The target was the regulatory protein BlaI from Porphyromonadaceae.

Target sequence: MIQLTEQEEEIMRLVWSVKEPFTVRDVLWKLPTPQLPYTTLASIVKNIESKGYLSSVLNGKTREYKVLISRNQYMKASIRRLVQNYFQGSYSNLVQQFAQEEYLSPKELQELIDLIEEGKK

Starting minibinder sequence: SIEKLKEFLDEIIAQRRGFDPIEEALAYILEYLLSLVEEAIEEGRDDEEVRRRLSMIQRLAEALEDRIKRRRQ

Backbone model:
Amino acid sequence: MIQLTEQEEEIMRLVWSVKEPFTVRDVLWKLPTPQLPYTTLASIVKNIESKGYLSSVLNGKTREYKVLISRNQYMKASIRRLVQNYFQGSYSNLVQQFAQEEYLSPKELQELIDLIEEGKK
Amino acid sequence: SIEKLKEFLDEIIAQRRGFDPIEEALAYILEYLLSLVEEAIEEGRDDEEVRRRLSMIQRLAEALEDRIKRRRQ
């Protein structure tokens, strides 16, 4: 899965809250103030599509988009990438580093690991 | 409530610029776990497991906020 830039991820988070199919204008109306210009947003959405997260078709003059990578798929892939790059490929290392600050019980740690690993299927 | 927890998490994640890898991982984990709980609730579940997962998400979100605050100070 090709990684999104920080700005692309901010836009994609809005995309996941919009009903499919959607247009760039549908996303524009969801932007916080100050809004990006339409053409800037359109370029970002096109880049997100080129990375495999969206597909589109022309319906008349309007390009309509659908989501190919769900929010859950993206979050799981992002967790796996971070674990591989910074936690030696071990989910338990990730969770144990957090638990060194003593916010989770051993049972909760195991539950967290199980939930994350269950999602990899 | 789940809406209040979502607002709290959104506020924390808005500060993600400058997150270290642990903070980024926790943010993604929290968003993933919350989406799983939302799906369960949409399917009509309101059982002890759903409530335990919400409690865990809340504690992890508070821990993430505390970590960010410690780094800022």

All structures and effects on binding described here were computed predictions, and none was measured.

The variant combining E to A at position 31 and M to V at position 56 was predicted to bind more weakly than the starting design, which remained the running best. Binder A31 still touched target M75 but lost the glutamate's salt bridges to R13 and R71. Binder M56 had lain against target L104, E108, E111 and L112, whereas the shorter valine met E111 and L115. The binder also shifted, and either mutation could have been responsible.

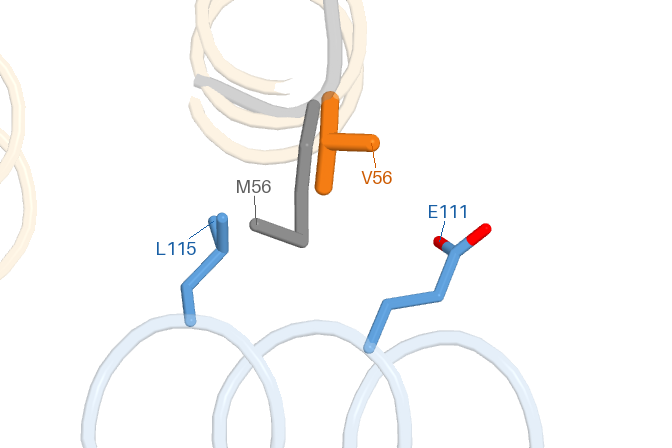
M to V at position 56 near target E111 and L115, with the old binder overlaid on the new pose (old side chain gray, new orange, target residues blue). Throughout, dashed lines are the polar contacts of just the one model drawn; the text goes by what most predictions agree on, which may be fewer bonds.

The model suggested that R to Y at position 52 with R to K at position 70 left recognition of the target about the same. Binder Y52 replaced a salt bridge to target E111 with a hydrogen bond and packed against E108 and E111, perhaps a fair exchange. Binder K70 lost the salt bridge to target E101. Neither mutation was kept.

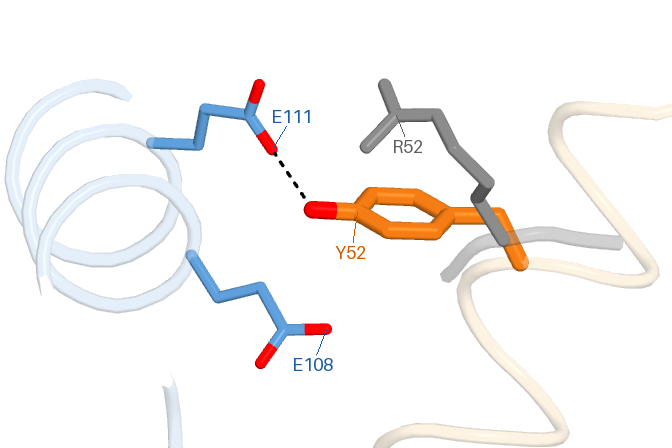
R to Y at position 52, beside target E108 and E111.

With R to P at position 16 and R to K at position 67 swapped in, the design ended up a weaker predicted binder. Binder K67 gained a salt bridge to target E101 and contact with Y103, but binder P16 gave up the salt bridge to target E9. That loss, or proline's tendency to disrupt a helix, may have outweighed the gain.

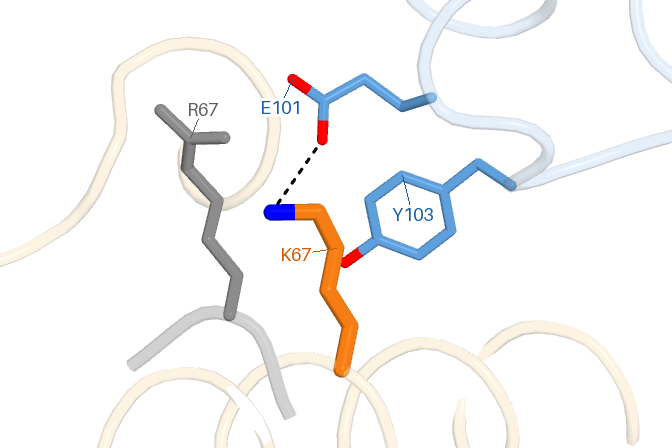
R to K at position 67, beside target E101 and Y103.

For I to F at position 29 with A to W at position 63, the computed outcome against the running best was essentially flat. Binder F29 added target I116 to its contacts with I79 and L112, and binder W63 reached beyond target Y103 to F98 and E101. The extra aromatic packing brought no evident benefit, and both mutations were dropped.

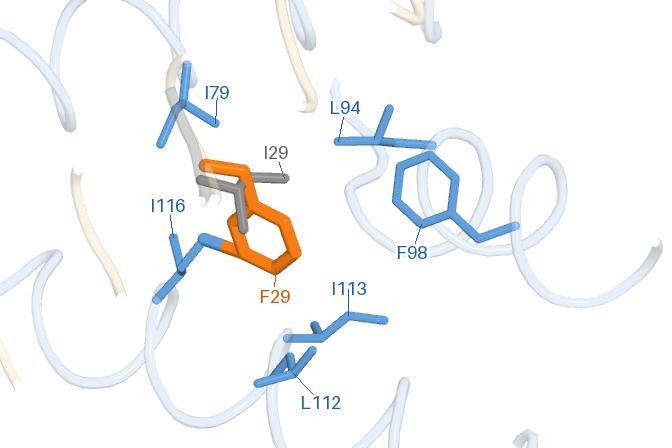
I to F at position 29, among target I79, L94, F98, L112, I113 and I116.

The variant carrying I to M at position 29, R to L at position 59 and A to G at position 63 was expected to bind more strongly, and became the running best. Binder M29 lay against target I79 and I116, while binder L59 traded a salt bridge with target E108 for packing on L104. Binder G63 only grazed target F98 and Y103. New contacts also arose at binder A25, L33 and L36, suggesting that the three mutations together let the second helix settle more closely.

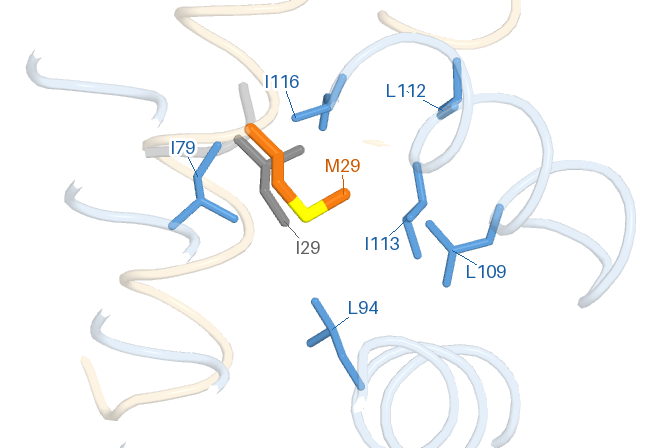
I to M at position 29, among target I79, L94, L109, L112, I113 and I116.

Modelling indicated that L to F at position 26 with M to G at position 56 severely hindered recognition. Binder L26 had touched target F98, and binder M56 had covered target E108, E111 and L112, but the variant could not be placed reliably. Glycine's lack of a side chain and poor helix propensity were plausible causes, as was crowding by phenylalanine.

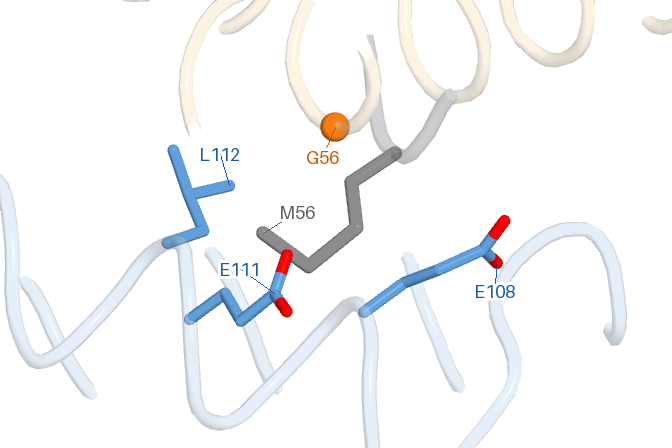
M to G at position 56, with target E108, E111 and L112.

Introducing Y to H at position 28, R to Y at position 53 and R to M at position 67 gave a far weaker predicted binder. Binder H28 hydrogen-bonded to target E9 and S78 but lost the tyrosine's packing on Y74, I79 and L82. Binder Y53 gave up a hydrogen bond to the target K121 backbone, and binder M67 a salt bridge to target E101. Each loss may have contributed.

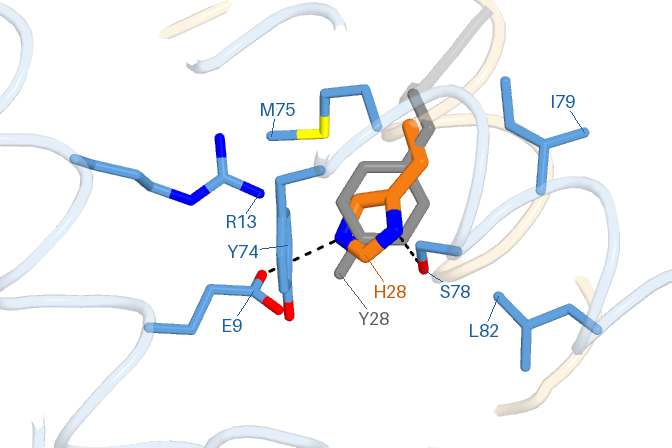
Y to H at position 28, with target residues including E9, S78, I79 and L82.

When I to V at position 13 with I to A at position 22 was compared with the running best, the computed outcome was positive, and both mutations were carried forward. Binder position 13 only brushed target R13 before and after. Binder A22 kept target F87 and met F98 in place of Q97, while binder E23 also reached target F98. The small alanine may have fitted more easily against these aromatic rings, although its effect was not isolated.

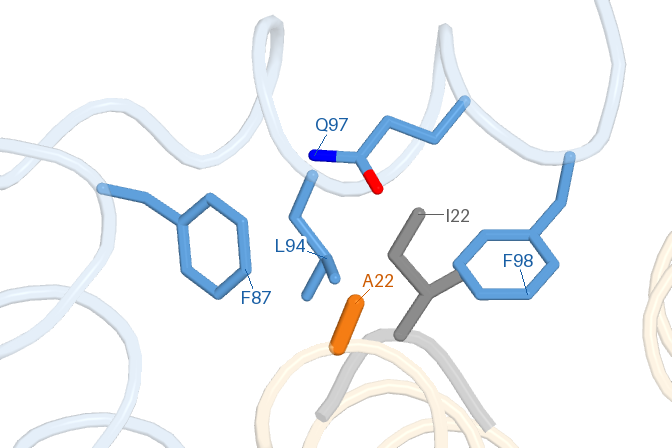
I to A at position 22, near target F87, L94, Q97 and F98.

The variant with S to K at position 35, E to K at position 39 and R to K at position 53 was predicted to bind far more weakly than the running best. Binder S35 and E39 had both hydrogen-bonded to target N72, and binder R53 had rested on target L115. No dependable bound arrangement emerged, so contacts could not show which lysine was unfavorable.

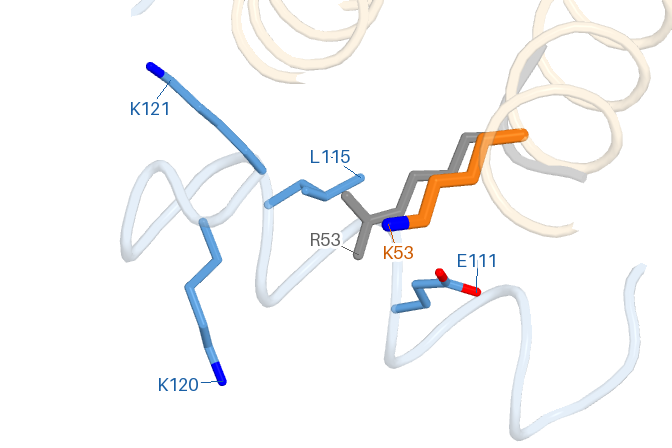
R to K at position 53 near target E111, L115, K120 and K121, with the variant overlaid on the earlier design's pose.

The model suggested that Y to F at position 28, L to Q at position 60 and L to K at position 64 greatly impaired recognition. Binder F28 lacked the hydroxyl that had hydrogen-bonded to target E9. Binder Q60 kept target L104 but lost V95, binder K64 left target F98, and the binder moved. Polar side chains probably suited this hydrophobic patch poorly.

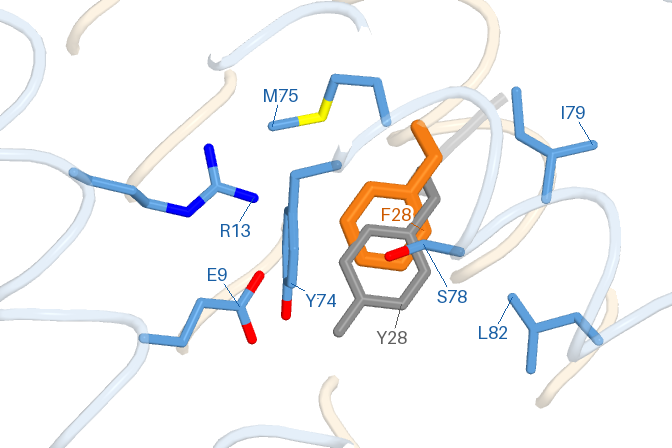
Y to F at position 28, with target residues including E9, M75, I79 and L82.

With A to L at position 22 and L to I at position 26, the design became a weaker predicted binder. Binder L22 touched target Q97 as well as F87 and F98, and binder I26 stayed on target F98, so these contacts alone did not explain the decline. Binder E23 lost its contact with target F98, possibly because added bulk or branching disturbed the local fit.

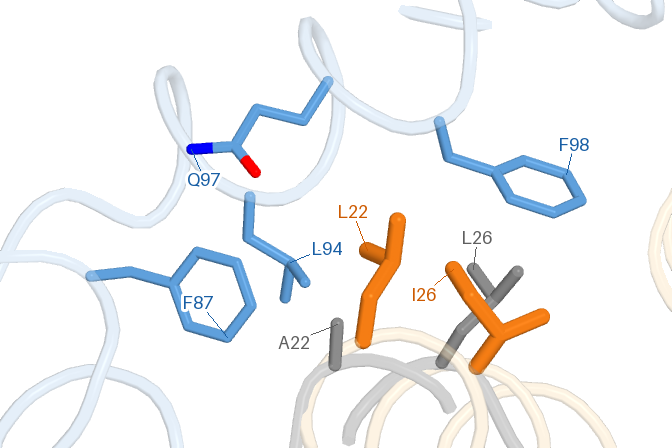
A to L at position 22 and L to I at position 26, near target F87, L94, Q97 and F98.

For L to I at position 60 with R to N at position 70, the computed outcome was negative. Binder L60 had rested against target V95 and L104, whereas isoleucine only skimmed L112. Binder position 70 made no lasting contact in either design, so the altered branching at position 60 seemed the likelier cause.

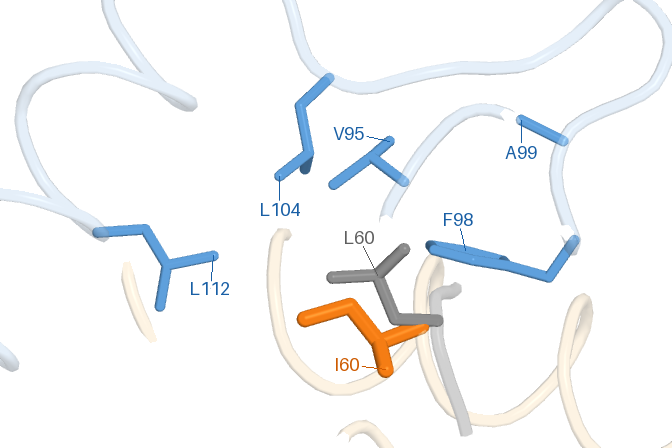
L to I at position 60, among target V95, F98, A99, L104 and L112.

The variant pairing E to L at position 23 with M to I at position 29 was expected to bind much more weakly. Binder L23 met target Y103 instead of F98, and the binder changed position. Binder M29 had reached target I79, L94, V95 and I116, whereas isoleucine touched I79 and F98. The longer, flexible methionine may have filled this hydrophobic site better, although either mutation could have caused the decline.

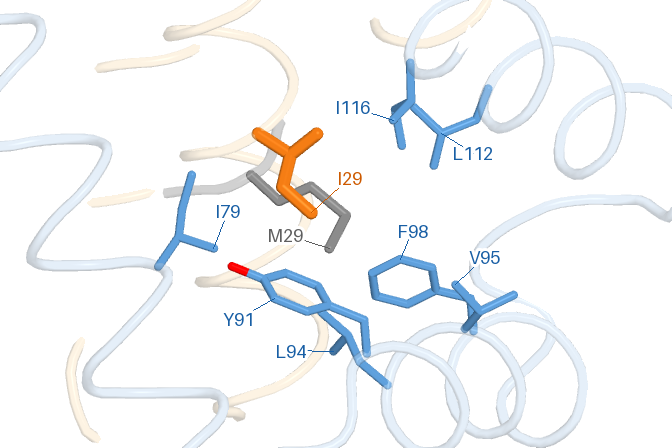
M to I at position 29, with target residues including I79, L94, V95, F98 and I116.

Modelling indicated that R to W at position 16 with R to N at position 52 hindered recognition. The binder's arginines had formed salt bridges with target E9 and E111, respectively, and neither replacement stayed in contact with the target. New salt bridges from binder D10 to target R13 and R71 apparently did not compensate.

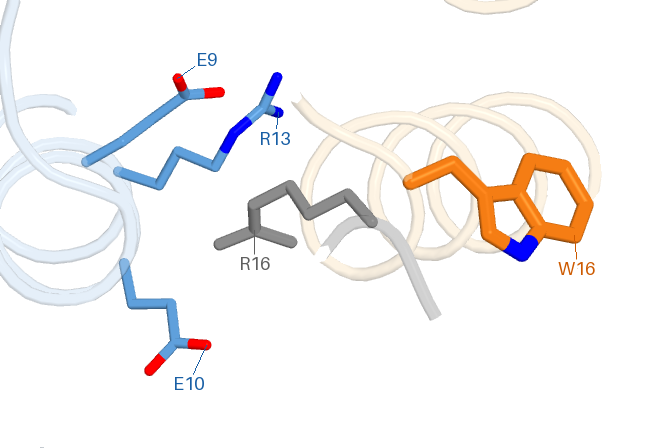
R to W at position 16, near target E9, E10 and R13.

Swapping in E to N at position 23, Y to F at position 28 and E to Y at position 43 gave a weaker predicted binder. Binder N23 lost target F98, and binder position 43 had no consistent partner before or after. Binder F28 kept most of its packing but lost the hydrogen bond to target E9, which also lost its salt bridge to binder R16. Leaving that carboxylate without either partner may have been costly.

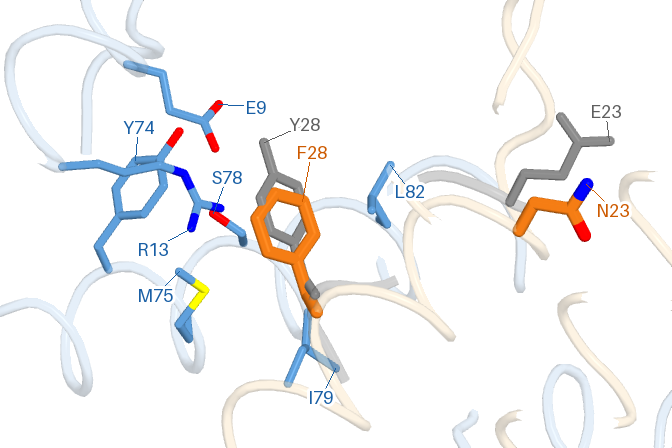
Y to F at position 28 and E to N at position 23, with target residues including E9, Y74, M75 and L82.

For S to G at position 35 with E to R at position 39, the computed outcome was positive, and this variant became the running best. Both hydrogen bonds to target N72 were lost: binder G35 only grazed target R71 and N72, and binder R39 found no stable partner. Local contacts therefore did not explain the gain. Elsewhere, binder P21, A22 and L26 gained packing on target F87, Q97 and L104, respectively, suggesting a subtle resettling of the helix.

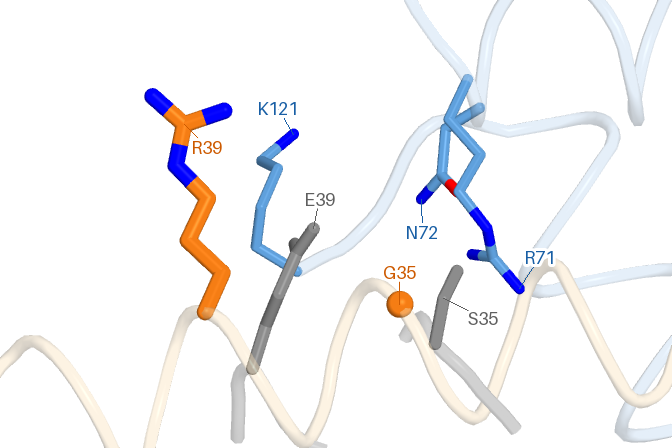
S to G at position 35 and E to R at position 39, with target R71, N72 and K121.

The model suggested that L to H at position 33 with M to L at position 56 sharply reduced recognition. Binder L33 had lain against target L112, and binder M56 against target E111, but the variant's placement was uncertain. A polar histidine facing a target leucine was one plausible cause, and the loss of methionine's reach another.

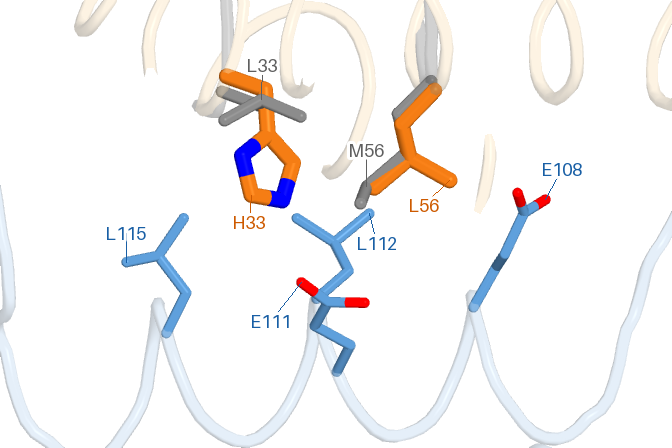
M to L at position 56 and L to H at position 33 near target E108, E111, L112 and L115, with the variant overlaid on the earlier design's pose.

The best design overall carried V13, A22, M29, G35, R39, L59 and G63, and was predicted to bind far better than the starting design, with a confidently modelled interface.

Final minibinder sequence: SIEKLKEFLDEIVAQRRGFDPAEEALAYMLEYLLGLVERAIEEGRDDEEVRRRLSMIQLLAEGLEDRIKRRRQ

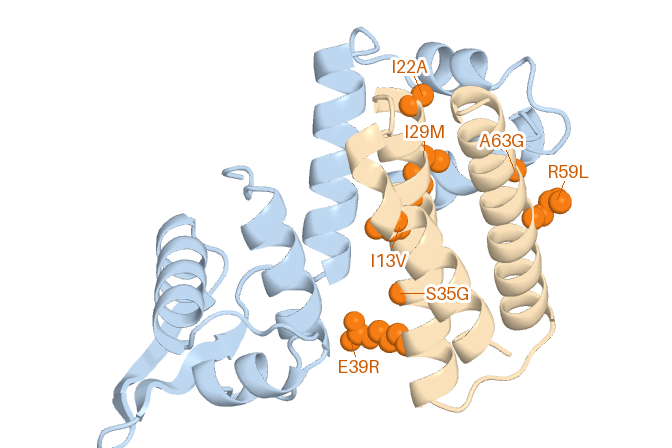
The final complex, with the target pale blue, the binder pale orange and side chains that differ from the start as orange spheres.

The predictions favored a hydrophobic face on the binder's second and third helices. At its center, binder Y28 packed against target M75, I79 and L82 while hydrogen-bonding to E9, and flexible binder M29 reached target I79, L112, I113 and I116. Around them, the preferred binder residues were a small alanine at position 22, leucines at 26, 33 and 60, and methionine at 56. Complementary charges lined the edges, with binder R16 paired to target E9, binder E31 to target R13 and R71, and binder R52 and R67 to target E111 and E101, respectively.

Because mutations were always combined, these individual preferences remained inferences. The predictions disfavored variants that put polar residues at binder positions 33, 60 or 64, replaced Y28 or M56, removed the charges of R16 or E31, or placed lysines together at 35, 39 and 53.